# Minibinder mutations against a Bacillaceae DUF4262 domain-containing protein

Target sequence: MEKEIFISEENQKLLDKQGWFFDYEEIDGPLANIHTHGLAENLHHTDLQIVLKLDEETAGTLLHSIIENIKGGYTYYEGRSNKVIEELEVEFKKFKEDGRDVLRLIIPDQEGRFPSEEGCSEPYSKQYAELAAE

Starting binder: RRRRRFFFLSDETSEERLERLFRSFDDFFDALRARARRRAASGSGRKINWDKFYRSLFRLFDRFRDYMLDLFDDDDFDDD

Predicted structure:
Amino acid sequence: MEKEIFISEENQKLLDKQGWFFDYEEIDGPLANIHTHGLAENLHHTDLQIVLKLDEETAGTLLHSIIENIKGGYTYYEGRSNKVIEELEVEFKKFKEDGRDVLRLIIPDQEGRFPSEEGCSEPYSKQYAELAAE
Amino acid sequence: RRRRRFFFLSDETSEERLERLFRSFDDFFDALRARARRRAASGSGRKINWDKFYRSLFRLFDRFRDYMLDLFDDDDFDDD
């Protein structure tokens, strides 16, 4: 069953003004679904996603900085990247969400480990989760 | 499953929202700093350019703060 995206008045204003907006969905447990809409259509870049229960300010800080780099001409691809935070690698990994591609930002655990590495602690070890459609 | 709008959550004043941003950044900064120290310690002798690291973090904060301030100004254009 195909899911229609509801766009609030506020989010529609953001979409009209800047070409993108953030959604924050709570899910059970230690994860959330934080994602963008509009980047593919308006900036010609895969929309972004974070699957961690970050506070809104932290998520916004990360995603906005990435979007500003995209607006400046940078393109993010799958793999490790130091182009979000200098001197500290994050990872980007491609997933599908509701029939569209997203590029998921993967944040290493407190020891600097990614989910593919042995000993990566929860909740960081669960960032590769396939999120169920409703 | 609830859907939430970004920055749509409260009756806070602009000052209160900015205070939350400052607190959020301090915690985030500390967490990233700790990660950088541990990653450097586990590497094969690679050193962190701490000046680049800190400038990168402050740039993230400054960009988002400026965005938030501009967003608040647009909300002030509302005439009822």

Every structure here, and every gain, loss or tie, was estimated by computation rather than measured.

## The N-terminal loop and helix 2

Trial 1 introduced R4K+F8Y+Y67W into the starting binder, the first parent. R4 had formed a backbone hydrogen bond with target Y24 and a salt bridge with target E26, while F8 had no consistent partner. Y67, in helix 2, lay against target Q18, W20 and H64 and hydrogen-bonded to Q18. The variant scored far below the parent and could not be placed reliably. Tryptophan lacks tyrosine's hydroxyl and may have been too bulky, but its effect was not isolated.

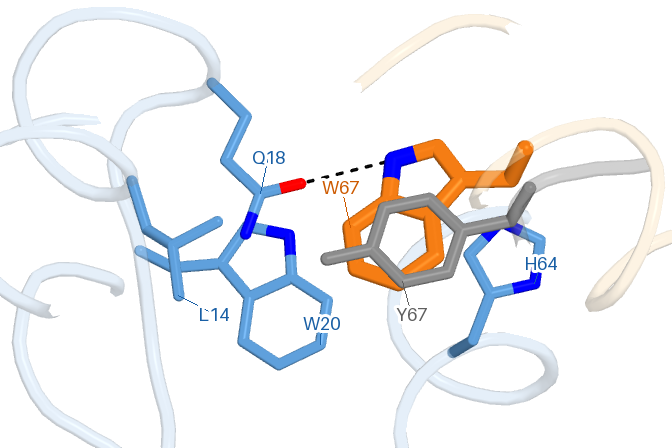
Y67W beside target L14, Q18, W20 and H64, with the old side chain gray, the new one orange and target residues blue. In every panel, a dashed line is a polar contact in that particular model; the text goes by what most predictions agree on, which may be fewer bonds.

Trial 2 combined F6V+R38K+R63K. F6 had rested on target F22, Y24, E56 and G60, R38 had paired with target E111, and R63 had hydrogen-bonded to target S65 and N69. This was a much poorer predicted binder, with no dependable docking. Valine covers less surface than phenylalanine, and lysine offers fewer hydrogen-bond donors than arginine; either could have mattered.

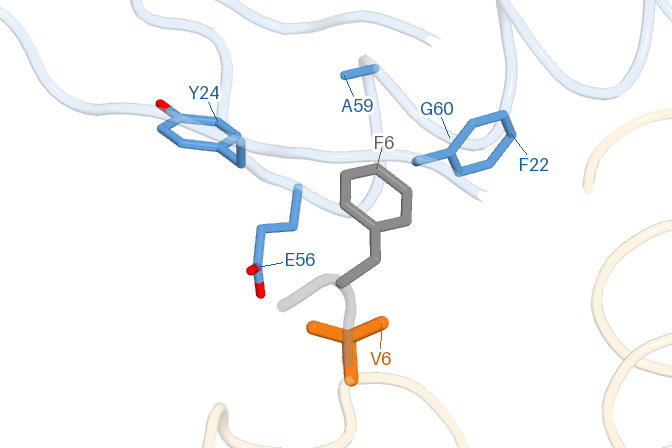
F6V overlaid near target F22, Y24, E56, A59 and G60.

Trial 3, R4G+F53I+R63E, changed both arginines already described at positions 4 and 63, along with F53, which covered target I85, E87 and L88 from helix 2. It was inferior by the score. The binder moved, I53 retained only target E87, and G4 and E63 lost the arginines' hydrogen bonds. Reduced hydrophobic cover and an acid near target E68 were plausible costs.

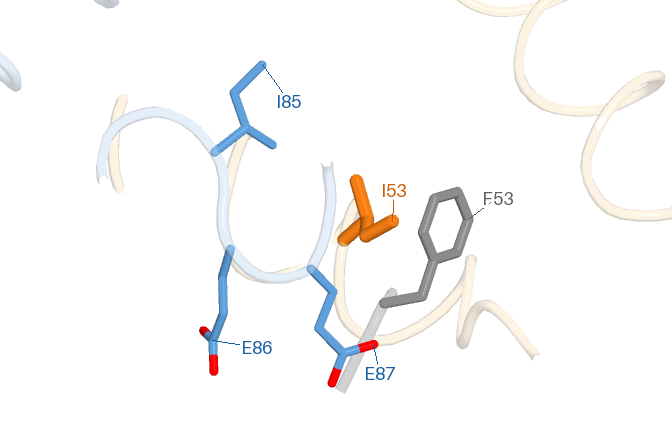
F53I overlaid near target I85, E86 and E87.

## Helix 1 and the loops facing it

In trial 4, the mutations were S24A+F53M+D79P. S24, in helix 1, had hydrogen-bonded to target D55 and T58, F53 lay on the target's I85–L88 loop, and D79 had no regular partner. The variant scored above the parent and replaced it. A24 touched target D55, M53 kept target E87 and L88, and P79 remained free; binder F7 and F61 gained target E56 and T58, respectively. Alanine's helical preference or methionine's flexibility may have helped the helices settle.

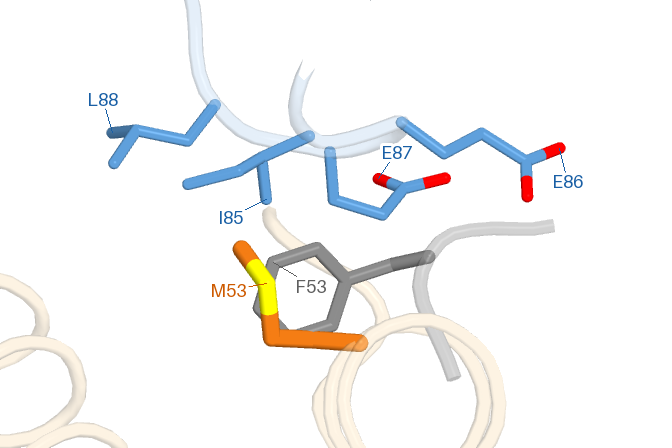
F53M beside target I85, E86, E87 and L88.

Trial 5 added A31F+R35M+S44R+K52R. In helix 1, A31 had only grazed target Q110, while R35 lay along target L88 and P108–Q110, hydrogen-bonding to the backbone. S44 was unengaged, and K52 formed salt bridges with target E86 and E87. The result was predicted to bind more tightly and became the parent. F31 now covered target Q110 and Y124, and M35 retained target L88, P108 and Q110. R44 hydrogen-bonded to the backbone of target E111, albeit near the like-charged R113, and R52 kept the E87 salt bridge. Filling the space beside target Y124 with a ring probably contributed, although the mutations were not separated.

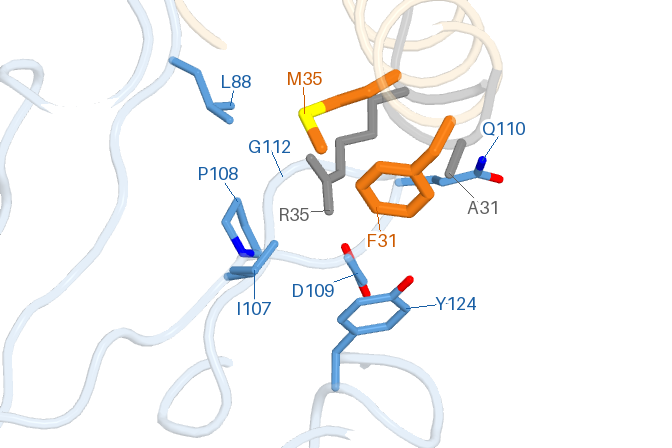
R35M and A31F among target L88, I107, P108, D109, Q110, G112 and Y124.

Trial 6 tested R4F+R63D+D78L. In this parent, R4 only brushed target D23 and Y24, R63 lay against target E68, and D78 was free. The variant scored below the parent. F4 and D63 made only marginal contacts, and L78 found no partner. Removing positive charge from the binder probably suited this acidic target poorly.

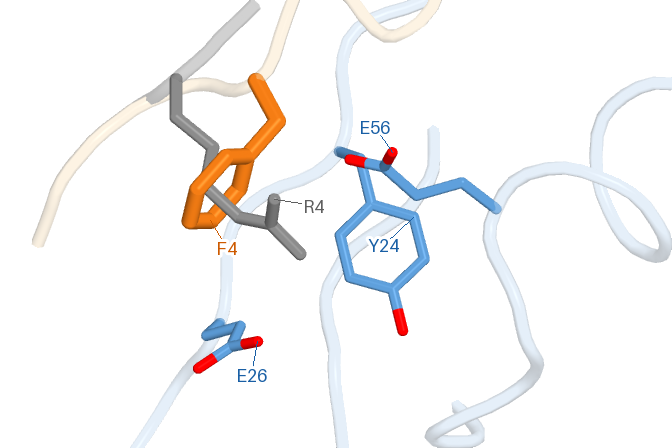
R4F near target Y24, E26 and E56.

Trial 7 comprised R4K+F8W+L21R+F28V. Besides the lightly engaged R4, these altered F8 on target F22, L21 on target E57, and F28, which spanned target T58, L62 and I85. It was far inferior by the score, and its placement was uncertain. Valine may have left the hydrophobic patch under F28 poorly filled.

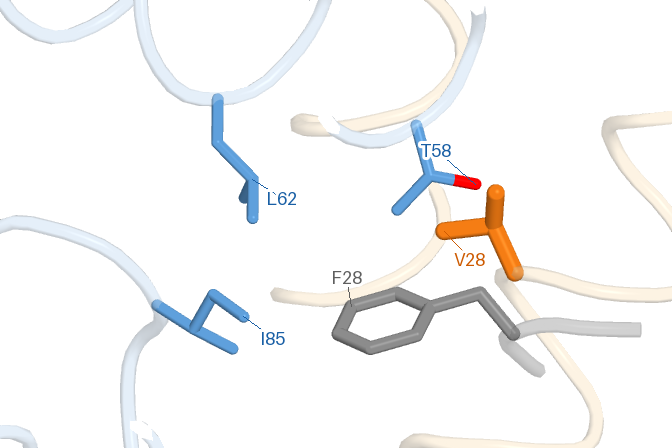
F28V overlaid near target T58, L62 and I85.

Trial 8 made A24F+R38K+R52F. A24 had sat against target E57, R38 had bonded to target Q110 and E111, and R52 had paired with target E87. Predicted binding was much weaker. The binder docked differently, with F24 at target H64 and E68, K38 at target E56, and F52 among target L54, T58, L62 and I107. A large ring at position 24 and the lost charge at 52 may have disfavored the original arrangement.

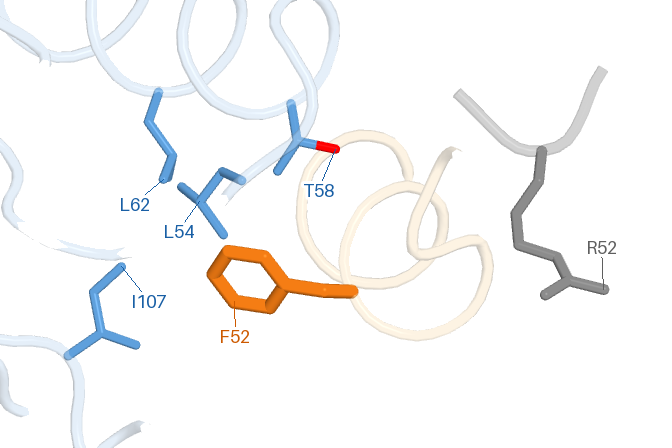
R52F overlaid near target L54, T58, L62 and I107.

Trial 9, A24G+F31L+L71K, replaced the residues lying on target E57, on Q110 and Y124, and on L14 and K17, respectively. It scored far below the parent. In a displaced complex, G24 made a backbone hydrogen bond to target T58, L31 lay on target L54 and I107, and K71 disengaged. Glycine may have loosened helix 1, while lysine was probably a poor match for the target's hydrophobic L14 and positive K17.

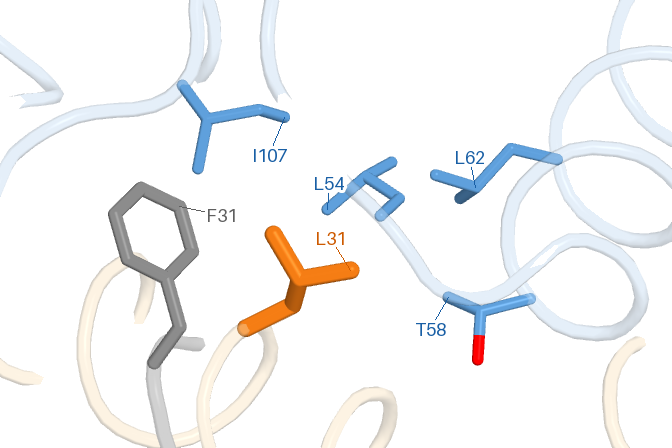
F31L overlaid near target L54, T58, L62 and I107.

## The edges of the interface

Trial 10 brought together F8L+R44K+R59D+L60I. F8 had contacted target F22, R44 the backbone of target E111, and L60 target S65, while R59 skimmed target E86. The score was essentially unchanged, and the parent was kept. L8, K44 and D59 had no lasting contacts, whereas I60 reached target T61, S65 and I85. Either the lost contacts mattered little, or isoleucine's broader fit offset them.

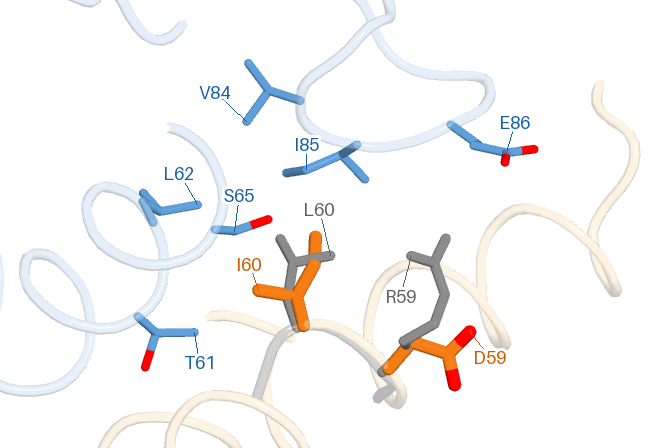
L60I and R59D near target T61, L62, S65, V84, I85 and E86.

Trial 11 examined F6W+F31M+N49H+R59H. F6 and R59 had been only lightly engaged, F31 covered target Q110 and Y124, and the backbone of N49 hydrogen-bonded to target E87. The variant was a poorer predicted binder. W6 spread over target L14, W20 and F22, and H49 preserved the backbone bond, but M31 hardly reached target Y124 and H59 was free. The added N-terminal contacts apparently could not make up for losses elsewhere.

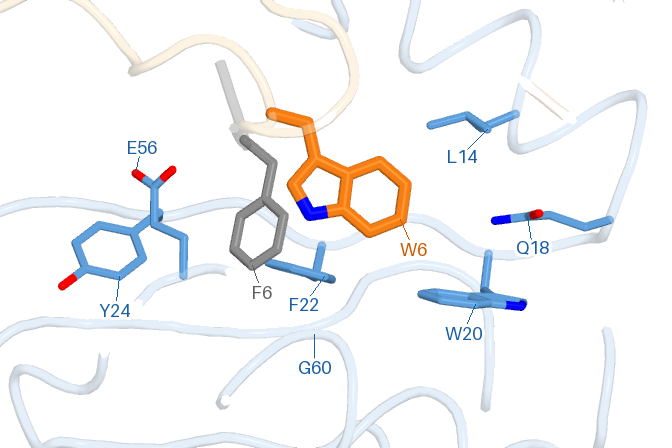
F6W among target L14, Q18, W20, F22, Y24, E56 and G60.

Trial 12 applied F31A+N49D+F77L to the ring beside target Y124, the asparagine on target E87, and the C-terminal ring on target K13, L14 and K17. It was predicted to bind more weakly. A31 and L77 both lost touch with the target, and D49 kept just its backbone bond to E87. The smaller side chains probably fell short of the surfaces that the rings had covered.

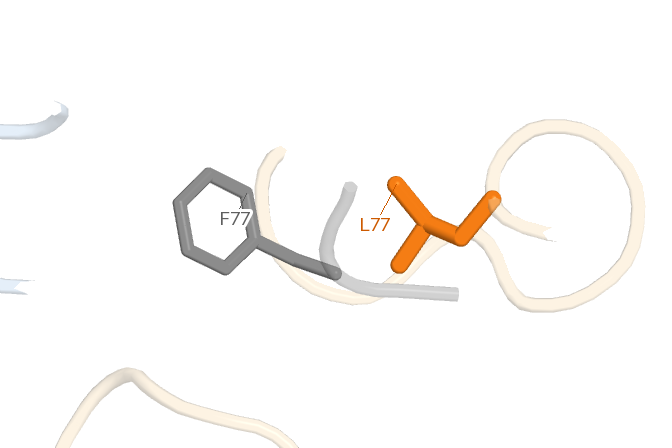
F77L overlaid, with no target residue near enough to be drawn.

Trial 13 carried F7E+A24E+L60M+D74Y. F7 had lain on target E56 and E57, A24 on target E57, and L60 on target S65, while D74 paired with target K17. The variant was far inferior by the score. M60 gained target T61 and L62, and Y74 rested on target K13 and K17 without a salt bridge. However, E7 disengaged, E24 faced the like charge of target E57, and binder R20 lost its salt bridge to target E56. Repulsion at this acidic patch was a likely cause.

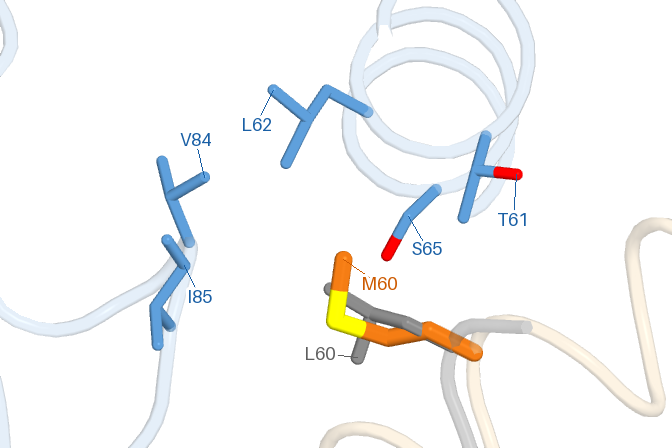
L60M beside target T61, L62, S65, V84 and I85.

In trial 14, R5F+F31W+K47A+D76Y altered the unengaged R5, the ring at target Q110 and Y124, a lysine grazing target E87, and an aspartate paired with target K13. It scored below the parent. F5 found target S8, N11 and D23, W31 added hydrogen bonds at target Q110 and Y124, and A47 still grazed E87. Y76 touched K13 without the salt bridge, and binder F77 lost that lysine. Losing favorable charges may have outweighed the new contacts.

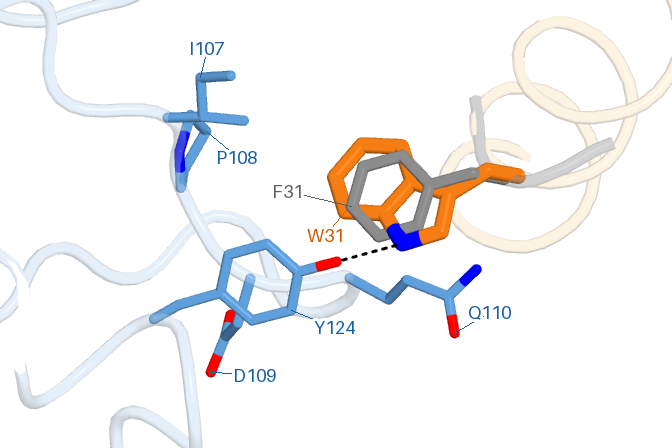
F31W among target I107, P108, D109, Q110 and Y124.

## The central helical face

Trial 15 consisted of L9I+F31I+A34L+M53F. L9 and A34 had marginal contacts with target E10 and Q110, respectively, F31 lay on target Q110 and Y124, and M53 on target E87 and L88. This was a much poorer predicted binder. The complex rearranged: I31 moved to target L54 and I107, L34 took over Q110 and Y124, F53 added target I85, and I9 came free. Redistributing bulk along helix 1 may have pulled it out of register, as binder R20 also left target E56 and E57.

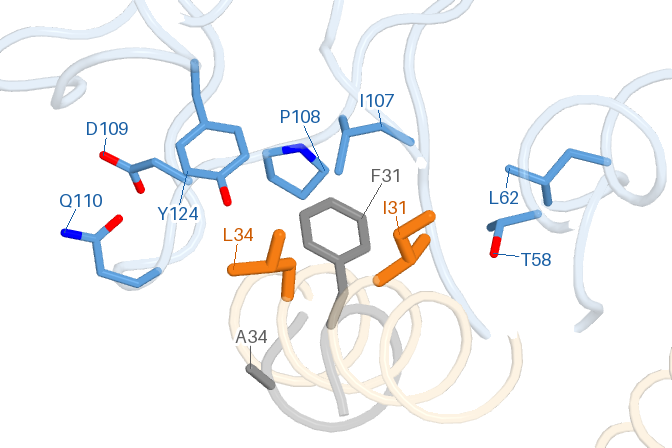
F31I and A34L overlaid near target T58, L62, I107, P108, D109, Q110 and Y124.

Trial 16 used R4H+A24S+R63D, changing the residues near target Y24, E57 and E68, respectively. The variant was inferior by the score. S24 regained its hydrogen bonds to target D55 and T58, but H4 and D63 hardly engaged, and binder F61 lost T58. The loss of the same arginines as in trial 6 suggested a charge penalty, so serine itself could not be blamed.

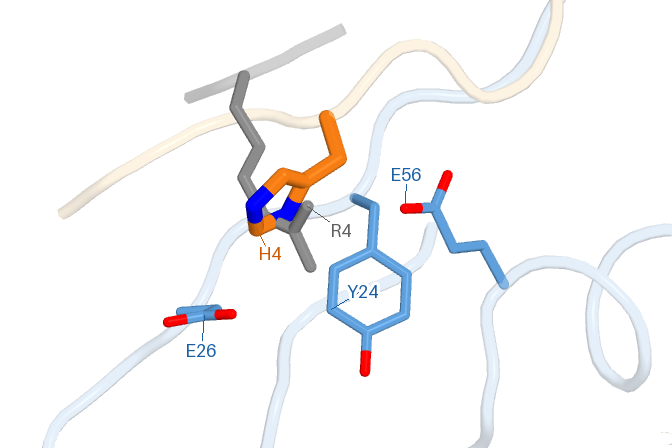
R4H near target Y24, E26 and E56.

Trial 17 joined L21F+F31A+R52K. L21 had touched target E57, F31 target Q110 and Y124, and R52 target E86 and E87. It was predicted to bind far more weakly. F21 stayed on E57, A31 again made no contact, and K52 touched E87 without a salt bridge. Losing both the ring and the charge pair may explain the drop, although the contacts did not clearly account for its size.

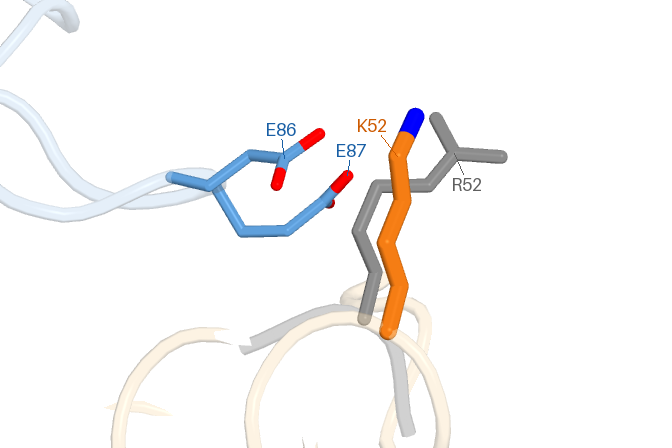
R52K beside target E86 and E87.

Trial 18 introduced F31V+M35H+I48R+F64Y. F31 and M35 had together covered target L88, P108, Q110 and Y124; I48 brushed target E87, and F64 lay on target G60, T61 and H64. The variant scored far below the parent. Y64 kept those partners and R48 had none, while V31 slid toward target I107–D109 and H35 hydrogen-bonded to the backbone of target E87. As with leucine and isoleucine at position 31, the binder was displaced, suggesting that the ring helped to position helix 1.

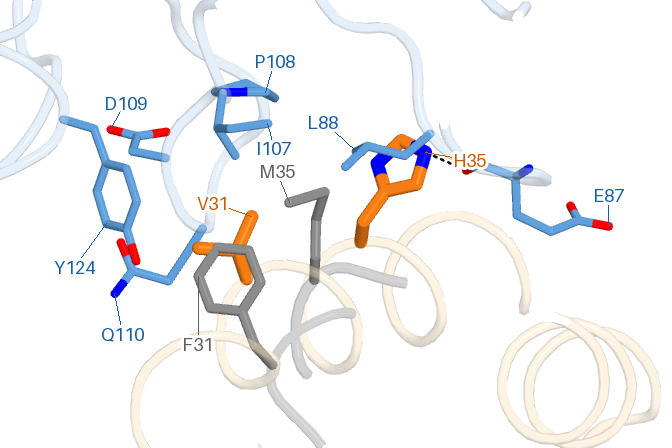
F31V and M35H near target E87, L88, I107, P108, D109, Q110 and Y124.

Trial 19 tested R4L+F7T+F28Q. R4 had skimmed target D23 and Y24, F7 lay on target E56 and E57, and F28 on target T58, L62 and I85. It was a much poorer predicted binder, and no trustworthy complex emerged. Polar glutamine probably suited the patch under F28 badly, though the other changes may have contributed.

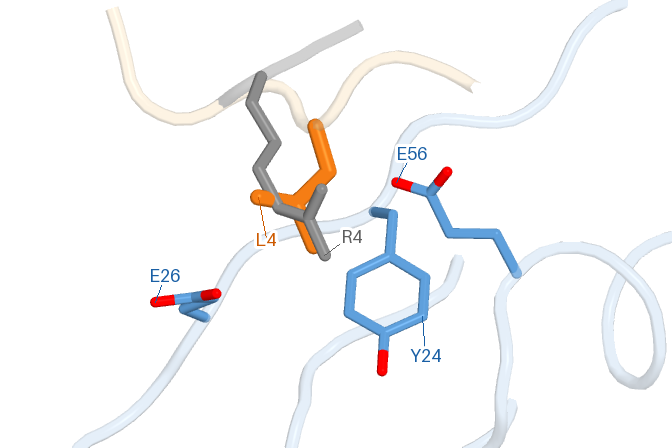
R4L near target Y24, E26 and E56.

## The whole interface

The best design came from trial 5 and carried S24A+A31F+R35M+S44R+K52R+M53 in place of F53, together with D79P. It scored far above the start, and its interface was modelled with confidence.

Final binder: RRRRRFFFLSDETSEERLERLFRAFDDFFDFLRAMARRRAASGRGRKINWDRMYRSLFRLFDRFRDYMLDLFDDDDFDPD

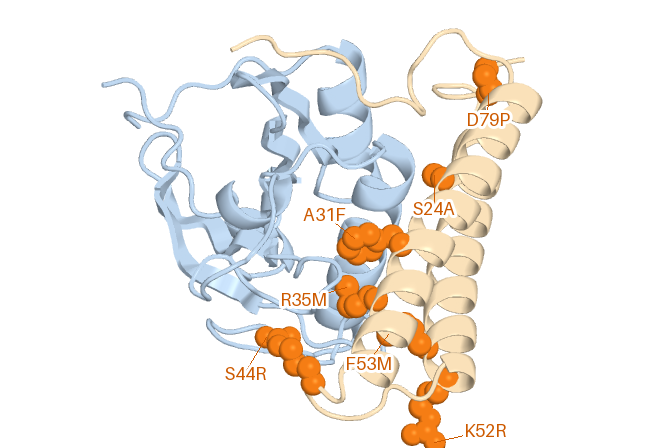
The whole final complex, with the target pale blue, the binder pale orange and side chains differing from the start as orange spheres.

The predictions favored a hydrophobic helical face, with binder F28 on target T58, L62 and I85, F31 on target Q110 and Y124, and M35 and M53 around target L88. Binder F64 and Y67 extended this face to target H64 and W20, and L71 and F77 covered target L14. Every variant that replaced F31 scored lower, though each carried other mutations.

Around this face, the predictions favored complementary charges: binder R20 at target E56 and E57, R38 at E111, R52 at E87, and D74 and D76 at K17 and K13. They also favored keeping binder R4 and R63, and a small alanine at position 24. Binder positions 8, 44, 59 and 60 tolerated a joint change.

The changes to avoid, as judged from combined mutations, were acids facing target E56, E57 or E68, smaller or polar replacements for F28 and F31, bulk at position 24, and new peripheral contacts gained at the expense of salt bridges.